# Editing an antibody Fv against an ANTAR domain protein

The target was an ANTAR domain-containing protein from Streptomyces, possibly a single domain of it. The modelled site was a largely helical surface with adjoining loops, mixing charged and hydrophobic side chains.

Target sequence: MTQHGHERPDGATGSDEEVAEEVAELKEEVAQLQQAVQSHAIVDQAIGLLVGLGQITPAEAWDALREVSMNTNTKLREVAETLIDWGCSGVLPGDIRAELEHRLMQQRRNSQCADVEPPTG

Starting Fv: VH: QVHLVQSGAEVKKPGASVKVSCKASGYTFTDYYIHWVRQAPGQRLEWMGWINPEKGNKRYSQKFQDRVTITRDTSASTAYMELSSLRSEDTAVYYCALNEDNPRNYYLKIWGQGTMVTVSS VL: DIVMTQSPDSLAVSLGERATINCKSSQNLLSLLFSKNPLAWYQQKPGQPPKLLFYWASTRASGVPDRFSGSGSGTDFTLTISSLQAEDVAVYYCHQNYGLSNTFGGGTKVEIK

A model of the two together, with the target as the first chain:
Amino acid sequence: MTQHGHERPDGATGSDEEVAEEVAELKEEVAQLQQAVQSHAIVDQAIGLLVGLGQITPAEAWDALREVSMNTNTKLREVAETLIDWGCSGVLPGDIRAELEHRLMQQRRNSQCADVEPPTG
Amino acid sequence: QVHLVQSGAEVKKPGASVKVSCKASGYTFTDYYIHWVRQAPGQRLEWMGWINPEKGNKRYSQKFQDRVTITRDTSASTAYMELSSLRSEDTAVYYCALNEDNPRNYYLKIWGQGTMVTVSS
Amino acid sequence: DIVMTQSPDSLAVSLGERATINCKSSQNLLSLLFSKNPLAWYQQKPGQPPKLLFYWASTRASGVPDRFSGSGSGTDFTLTISSLQAEDVAVYYCHQNYGLSNTFGGGTKVEIK
């Protein structure tokens, strides 16, 4: 349940009170949209990390994140945050590590078979 | 300082179940995964599964997944391994183990003393 | 599942001589996440739990004598005891924990010749 109007304006006229109330509602909406954008950015950053580590496509990285989330019963954003934090701290929970390591190997094997070109000289 | 103490030896008949306990001390119980590994007389070590004591999620070896149940009681700092439908081939020493220095769940530094389970008619 | 094959099954070595134990995996163990091999070596004496000797194939665990060394990458790994001592008589196991897989080698029994 969403709450609006954390602070009630004190005023004499309805016009001033209506504007203050509308501003408060818009600020709350902006905050909610900003949080949604940040959540997508976190997941996109984790996808980019996996693309680099696994040499896989972004769609494959997305599938890996989703599978890790499902098989570890961990929210997708939380998995993504954990991977980003791992890049900084070097710590990765064992269940996420095990699932991710398995999924990346499985997907790289498939991608390698499909996309390998002979090296030139 | 980190210590794993297992329950005592058990003698069981075929078709019964056994439940081995592993009490941990000297660290925060939920910080590290607990693995179960068994060894039949004169044979190799066999990994049975692990549990994340914090979340309660677990993974089982494919060989044992139909008969093994790994659980924990966080208030007692104790993990349990139950093996059902026992056969003579299940006669083995059962170990719990963990690595206090590495939350990545890769290798096993601290081992319990082992619990001999004998299955005979 | 990843099969770990140890050789030889048993090894008799004179005191002070070199003992070499090999472990081969059915697939490449180099982790894409860490650029290291999740391969460990354990020593087990009769009636005792295994004792960790090496992890990441070549990283020495605390308290392991300098005469032990671990090496290898990918599919082929080696545990070497440069000068065998009487207390080194044991069974040695390799262990991999790549992804969702956990398997031990069949063991190598080291004895004094």
């Amino acid at each position: 349940m969403t709450q609006h109007g954390h602070e009630r304006p004190d005023g004499a006229t309805g016009s001033d009170e209506e504007v203050a109330e509308e501003v408060a509602e818009l600020k709350e909406e902006v905050a909610q949209l900003q949080q949604a954008v940040q959540s997508h950015a976190i997941v996109d950053q984790a996808i980019g990390l996996l693309v680099g580590l696994g040499q896989i496509t972004p769609a494959e990285a997305w599938d890996a994140l989703r599978e890790v989330s499902m098989n570890t019963n961990t929210k997708l954003r939380e998995v993504a945050e954990t991977l980003i934090d791992w890049g900084c701290s070097g710590v990765l929970p064992g269940d996420i590590r095990a699932e991710l390591e398995h999924r990346l190997m499985q997907q790289r094997r498939n991608s390698q078979c499909a996309d390998v070109e002979p090296p030139t000289g | 300082q980190v210590h794993l103490v297992q329950s005592g030896a058990e003698v069981k008949k075929p078709g019964a179940s056994v439940k081995v306990s592993c009490k941990a001390s000297g660290y925060t119980f939920t910080d590290y995964y607990i693995h179960w590994v068994r060894q039949a007389p004169g044979q190799r070590l066999e990994w049975m599964g692990w549990i994340n004591p914090e979340k309660g999620n677990k993974r089982y070896s494919q060989k044992f997944q139909d008969r093994v149940t790994i659980t924990r009681d966080t208030s007692a700092s104790t993990a349990y391994m139950e093996l059902s439908s026992l056969r003579s081939e299940d006669t083995a020493v059962y170990y719990c183990a963990l690595n206090e220095d590495n939350p990545r769940n890769y290798y096993l530094k601290i081992w319990g003393q082992g619990t001999m389970v004998t299955v005979s008619s | 599942d990843i099969v770990m094959t140890q050789s030889p099954d048993s090894l008799a070595v004179s005191l002070g001589e070199r003992a070499t134990i090999n472990c081969k995996s059915s697939q490449n163990l180099l982790s894409l996440l860490f650029s290291k091999n999740p391969l460990a070596w354990y020593q087990q004496k009769p009636g005792q739990p295994p004792k960790l000797l090496f992890y990441w194939a070549s990283t020495r665990a605390s308290g392991v004598p300098d005469r032990f060394s671990g090496s290898g990458s990918g599919t082929d790994f080696t545990l070497t005891i440069s000068s065998l001592q009487a207390e080194d008589v044991a069974v040695y196991y390799c262990h991999q924990n790549y992804g969702l897989s956990n398997t031990f080698g069949g063991g190598t029994k080291v004895e004094i010749k």

Binder residues carry H: or L: for the heavy or light chain, numbered sequentially along each; target residues have no prefix. Every structure and binding effect described here was computed rather than measured.

## Variant 1: H:p.Pro103Ser

H:Pro103, in CDR-H3, had no consistent target contact. Serine was predicted to stabilize the complex and entered the running best. It only grazed the stretch from Val91 to Gly94, so the benefit may have come from freeing the backbone from proline's ring.

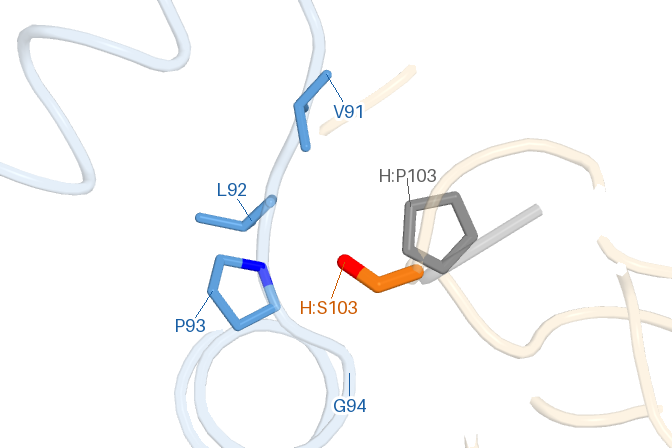
H:p.Pro103Ser beside Val91 to Gly94, with the old side chain gray, the new orange and target residues blue. Only one of the repeated predictions is pictured each time, with dashes for its possible hydrogen bonds; the text follows the consensus of the predictions, so the two can differ.

## Variant 2: L:p.Ser31Gly

L:Ser31, in CDR-L1, hydrogen-bonded to Glu101. The edit was predicted to destabilize the complex greatly and was dropped. No reliable binding arrangement emerged. Glycine removes the hydroxyl and loosens the backbone, and either could have mattered.

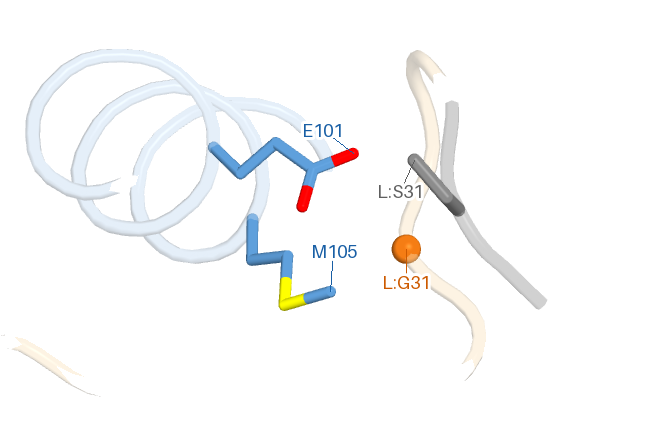
L:p.Ser31Gly with Glu101 and Met105.

## Variant 3: H:p.Tyr106Arg + L:p.Phe34Met

H:Tyr106 (CDR-H3) lay against Arg97 and hydrogen-bonded to Glu101; L:Phe34 (CDR-L1) touched Trp86 and Leu92. Predicted to destabilize the complex, the pair was discarded.

The arginine formed a salt bridge with Glu101 but brought positive charge near Arg97, which lost its bond to H:Asn105's backbone. Methionine contacted Trp86 and Arg97. Repulsion or lost aromatic packing may have been responsible.

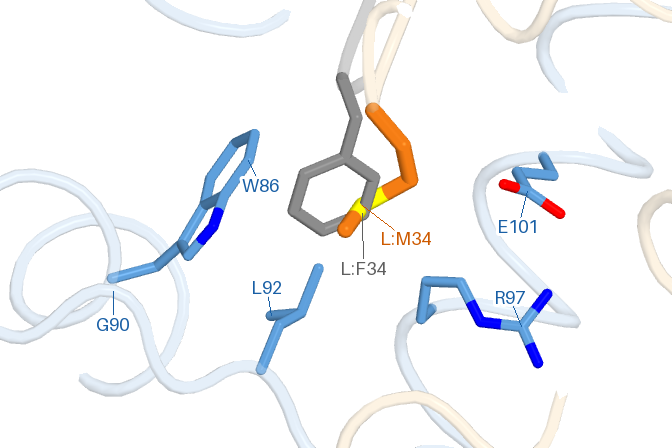
L:p.Phe34Met with Trp86, Leu92 and Arg97.

## Variant 4: H:p.Asn99Gln + L:p.Tyr98Leu

H:Asn99 (CDR-H3) lacked a regular target partner, while L:Tyr98 (CDR-L3) rested on Glu101 and Met105. Together the edits were predicted to stabilize the complex, and both were kept.

Leucine preserved those contacts, and glutamine added none. Elsewhere, H:Ser103 and H:Tyr106 gained hydrogen bonds to Leu92's backbone, and H:Arg104 to Ser89's, while CDR-H3 gave up bonds to Arg97 and Glu101. This rearrangement plausibly helped, though neither edit could be credited alone.

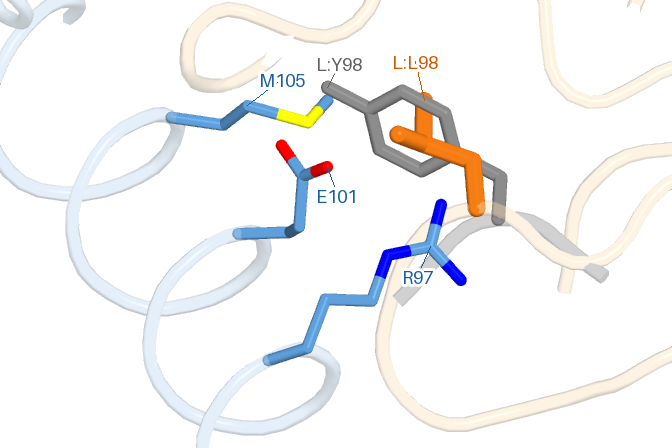
L:p.Tyr98Leu with Arg97, Glu101 and Met105.

## Variant 5: H:p.Ser103Asp + L:p.Gly99Ile

H:Ser103 touched Val91 and shared a backbone hydrogen bond with Leu92; L:Gly99 (CDR-L3) skimmed Ala98, Glu101 and His102. The prediction was a destabilized complex, so the running best stood.

Aspartate kept the bond, and isoleucine settled against Glu101 and His102. The contacts gave no clear explanation, although partly burying a charge can be costly.

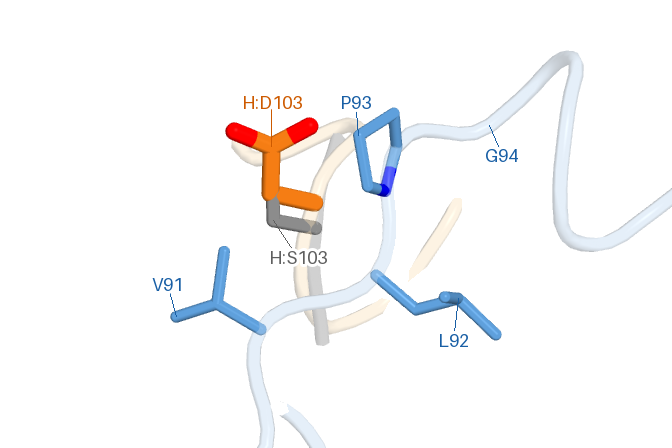
H:p.Ser103Asp beside Val91 to Gly94.

## Variant 6: H:p.Tyr106Arg + L:p.Ser31Gly

H:Tyr106 now bonded to Leu92's backbone and touched Gly94 and Arg97, while L:Ser31 still bonded to Glu101. This combination was predicted to destabilize the complex severely and was rejected. The Fv could not be placed with confidence, as in variant 2, suggesting that the glycine edit might have sufficed.

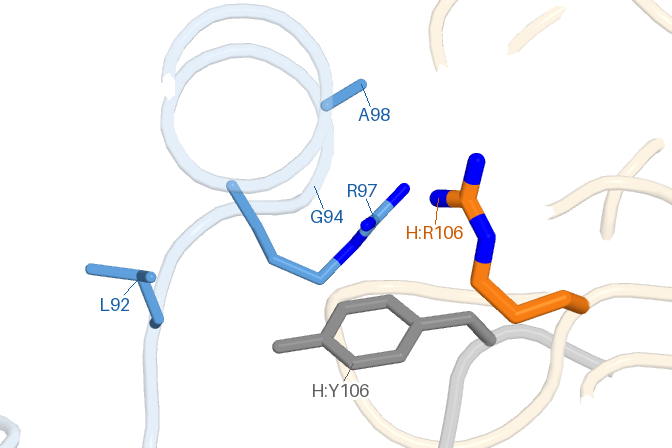
H:p.Tyr106Arg with Leu92, Gly94 and Arg97.

## Variant 7: L:p.Pro38Val

L:Pro38, in CDR-L1, brushed Arg97. Valine was predicted to destabilize the complex, and the running best was unchanged. It made no lasting contact, and CDR-H3 lost hydrogen bonds from H:Ser103 to Leu92 and H:Arg104 to Ser89, suggesting an indirect effect through loop positioning.

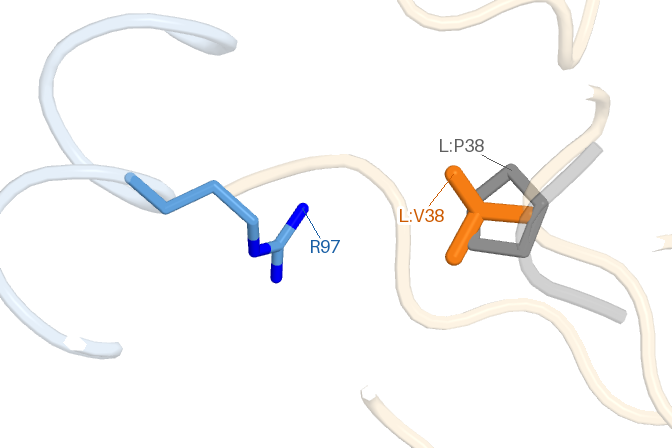
L:p.Pro38Val with Arg97.

## Variant 8: L:p.Asn97Leu

L:Asn97, in CDR-L3, hydrogen-bonded to Arg97 through its own backbone. Leucine, predicted to destabilize the complex, was not adopted. The bond survived, leaving the result unexplained by contacts; the asparagine side chain may have supported the loop internally.

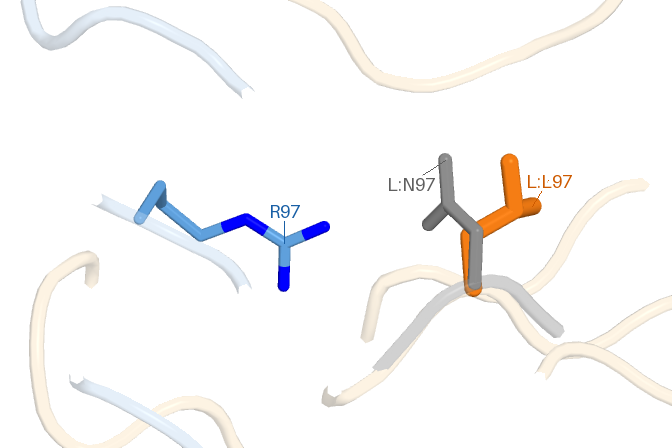
L:p.Asn97Leu with Arg97.

## Variant 9: L:p.Leu32Tyr + L:p.Leu33Asn

In CDR-L1, L:Leu32 touched Leu104 and Arg108, while L:Leu33 nestled among Trp86, Leu100, Glu101 and Leu104. A large predicted destabilization ruled this variant out.

Tyrosine reached Met105 and Arg108, but asparagine held no persistent contact, and CDR-H3 contacts shifted too. A polar amide probably suited this mostly hydrophobic patch poorly, although that edit was not tested alone.

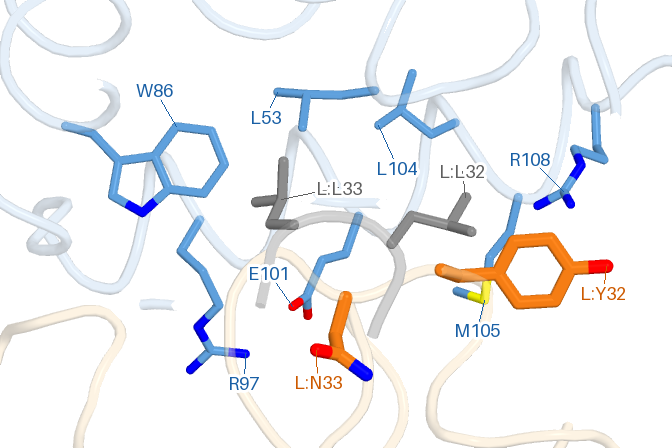
L:p.Leu32Tyr + L:p.Leu33Asn with Trp86, Leu104, Met105 and Arg108.

## Variant 10: L:p.Asn102Gln

L:Asn102, in CDR-L3, had no sustained target contact. The edit was predicted to leave stability about the same and was not retained. Glutamine likewise found no partner, consistent with a conservative change outside the interface.

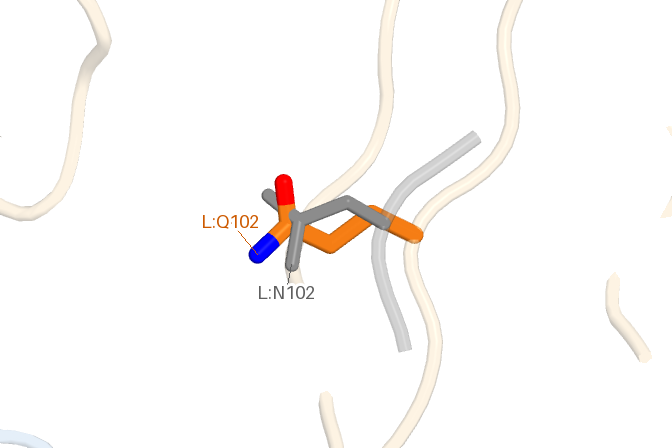
L:p.Asn102Gln, with no target residue near enough to draw.

## Variant 11: H:p.Lys55Tyr + H:p.Asn102His + L:p.Asn97Gln

H:Lys55 (CDR-H2) hydrogen-bonded to Thr74 and formed a salt bridge with Asp95. The backbones of H:Asn102 (CDR-H3) and L:Asn97 bonded to Gly94 and Arg97, respectively. The trio was predicted to destabilize the complex strongly and was discarded.

All those bonds disappeared: tyrosine had no dependable contact, and histidine and glutamine made only glancing ones. Losing several polar links at once was the likely cost.

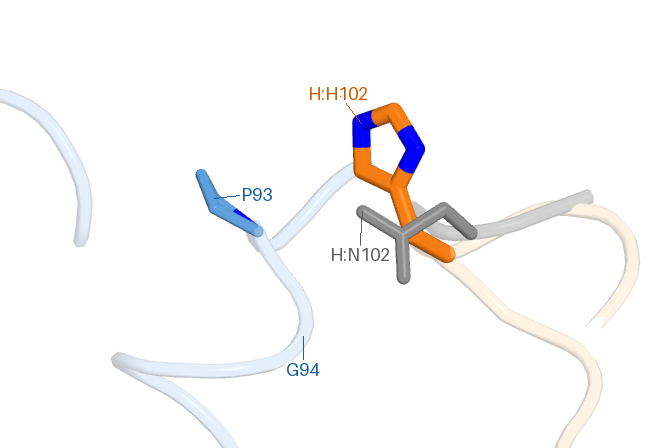
H:p.Asn102His with Pro93 and Gly94.

## Variant 12: L:p.Leu32Arg + L:p.Gly99Leu + L:p.Leu100Phe

L:Leu32 lay against Leu104 and Arg108. In CDR-L3, L:Gly99 grazed the helix, and L:Leu100 contacted Ala98, Glu99 and His102. These edits were predicted to destabilize the complex, and none was kept.

Arginine sat near the like-charged Arg108, and phenylalanine retained only Ala98. Repulsion and poorer fit may have outweighed L:Leu99's new packing against Glu101, His102 and Met105, or that added bulk may itself have hurt.

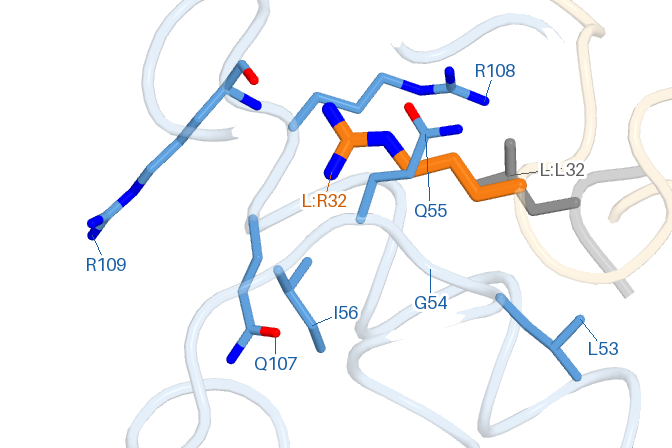
L:p.Leu32Arg with Gly54, Arg108 and neighbouring target residues.

## Variant 13: H:p.Ser103Asn + L:p.Ser31Lys + L:p.Leu32Val

H:Ser103 engaged Val91 and Leu92, L:Ser31 bonded to Glu101, and L:Leu32 touched Leu104 and Arg108. Severe destabilization was predicted, and the running best remained.

The modelled arrangement was too uncertain to assign contacts. Despite a charge complementary to Glu101, lysine may have been too long for serine's place, though the other edits could have contributed.

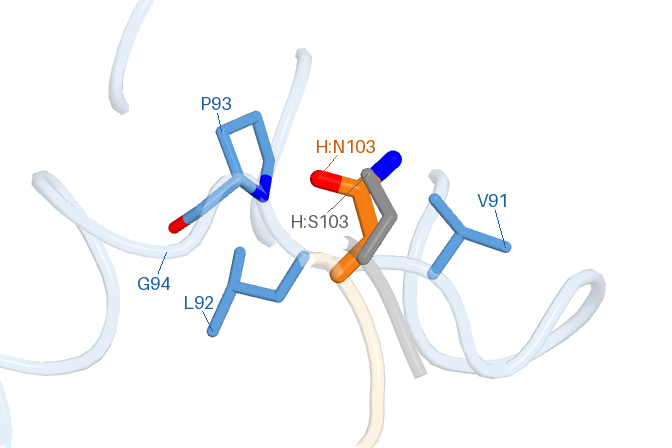
H:p.Ser103Asn beside Val91 to Gly94.

## Variant 14: H:p.Asp101Lys + H:p.Lys109Gly + L:p.Pro38Val

H:Asp101 and H:Lys109, both in CDR-H3, lacked consistent target contacts; L:Pro38 lightly touched Arg97. The combination was predicted to stabilize the complex and became the running best.

H:Lys101 shared a backbone hydrogen bond with Gly94, glycine found no partner, and valine brushed Arg97. H:Tyr33, H:Asn52 and H:Lys55 gained bonds to Gly94, Asp95 and Asn73, respectively, while some contacts with Ser89, Val91 and Leu104 lapsed. Replacing an acidic residue may have eased the approach to Asp95. Since valine alone had been unfavorable, the heavy-chain edits probably outweighed or altered its effect.

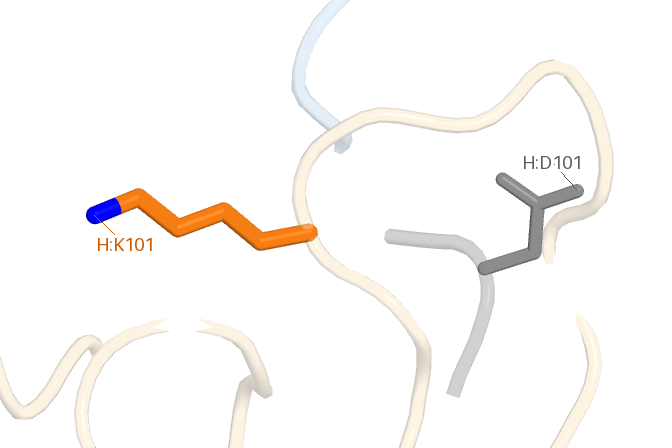
H:p.Asp101Lys, with the old binder overlaid on the new pose and no target residue near enough to draw.

## The resulting design

Variant 14 was the overall best, predicted to form a far more stable complex than the starting Fv. It carried H:p.Asn99Gln + H:p.Asp101Lys + H:p.Pro103Ser + H:p.Lys109Gly + L:p.Pro38Val + L:p.Tyr98Leu.

Final Fv: VH: QVHLVQSGAEVKKPGASVKVSCKASGYTFTDYYIHWVRQAPGQRLEWMGWINPEKGNKRYSQKFQDRVTITRDTSASTAYMELSSLRSEDTAVYYCALQEKNSRNYYLGIWGQGTMVTVSS VL: DIVMTQSPDSLAVSLGERATINCKSSQNLLSLLFSKNVLAWYQQKPGQPPKLLFYWASTRASGVPDRFSGSGSGTDFTLTISSLQAEDVAVYYCHQNLGLSNTFGGGTKVEIK

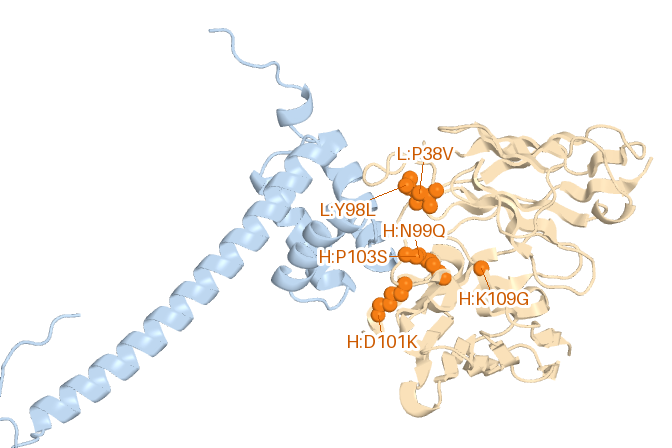
The whole final complex, target pale blue and binder pale orange, with side chains differing from the start as orange spheres.

## What this target wanted

On the light chain, the predictions favored a small hydrogen-bond donor, L:Ser31, facing Glu101; every variant replacing it fared far worse. They also favored hydrophobic side chains: L:Leu33 and L:Phe34 against Trp86, and L:Leu32, L:Leu98 and L:Leu100 along the helix from Glu99 to Arg108.

On the heavy chain, they favored hydrogen-bond donors around Asp95 (H:Tyr33, H:Asn52 and H:Asn57), with H:Trp50 packed alongside. Positive H:Lys55 and H:Arg59 paired with Glu78 and Glu99 in the final model. CDR-H3 did better with H:Ser103 than with proline, and met the target's backbone through H:Lys101 and aromatic H:Tyr106.

The predictions disfavored replacing L:Asn97. On evidence from combined edits only, they also disfavored positive charge beside Arg97 or Arg108, a polar replacement for L:Leu33, and extra bulk at L:Gly99.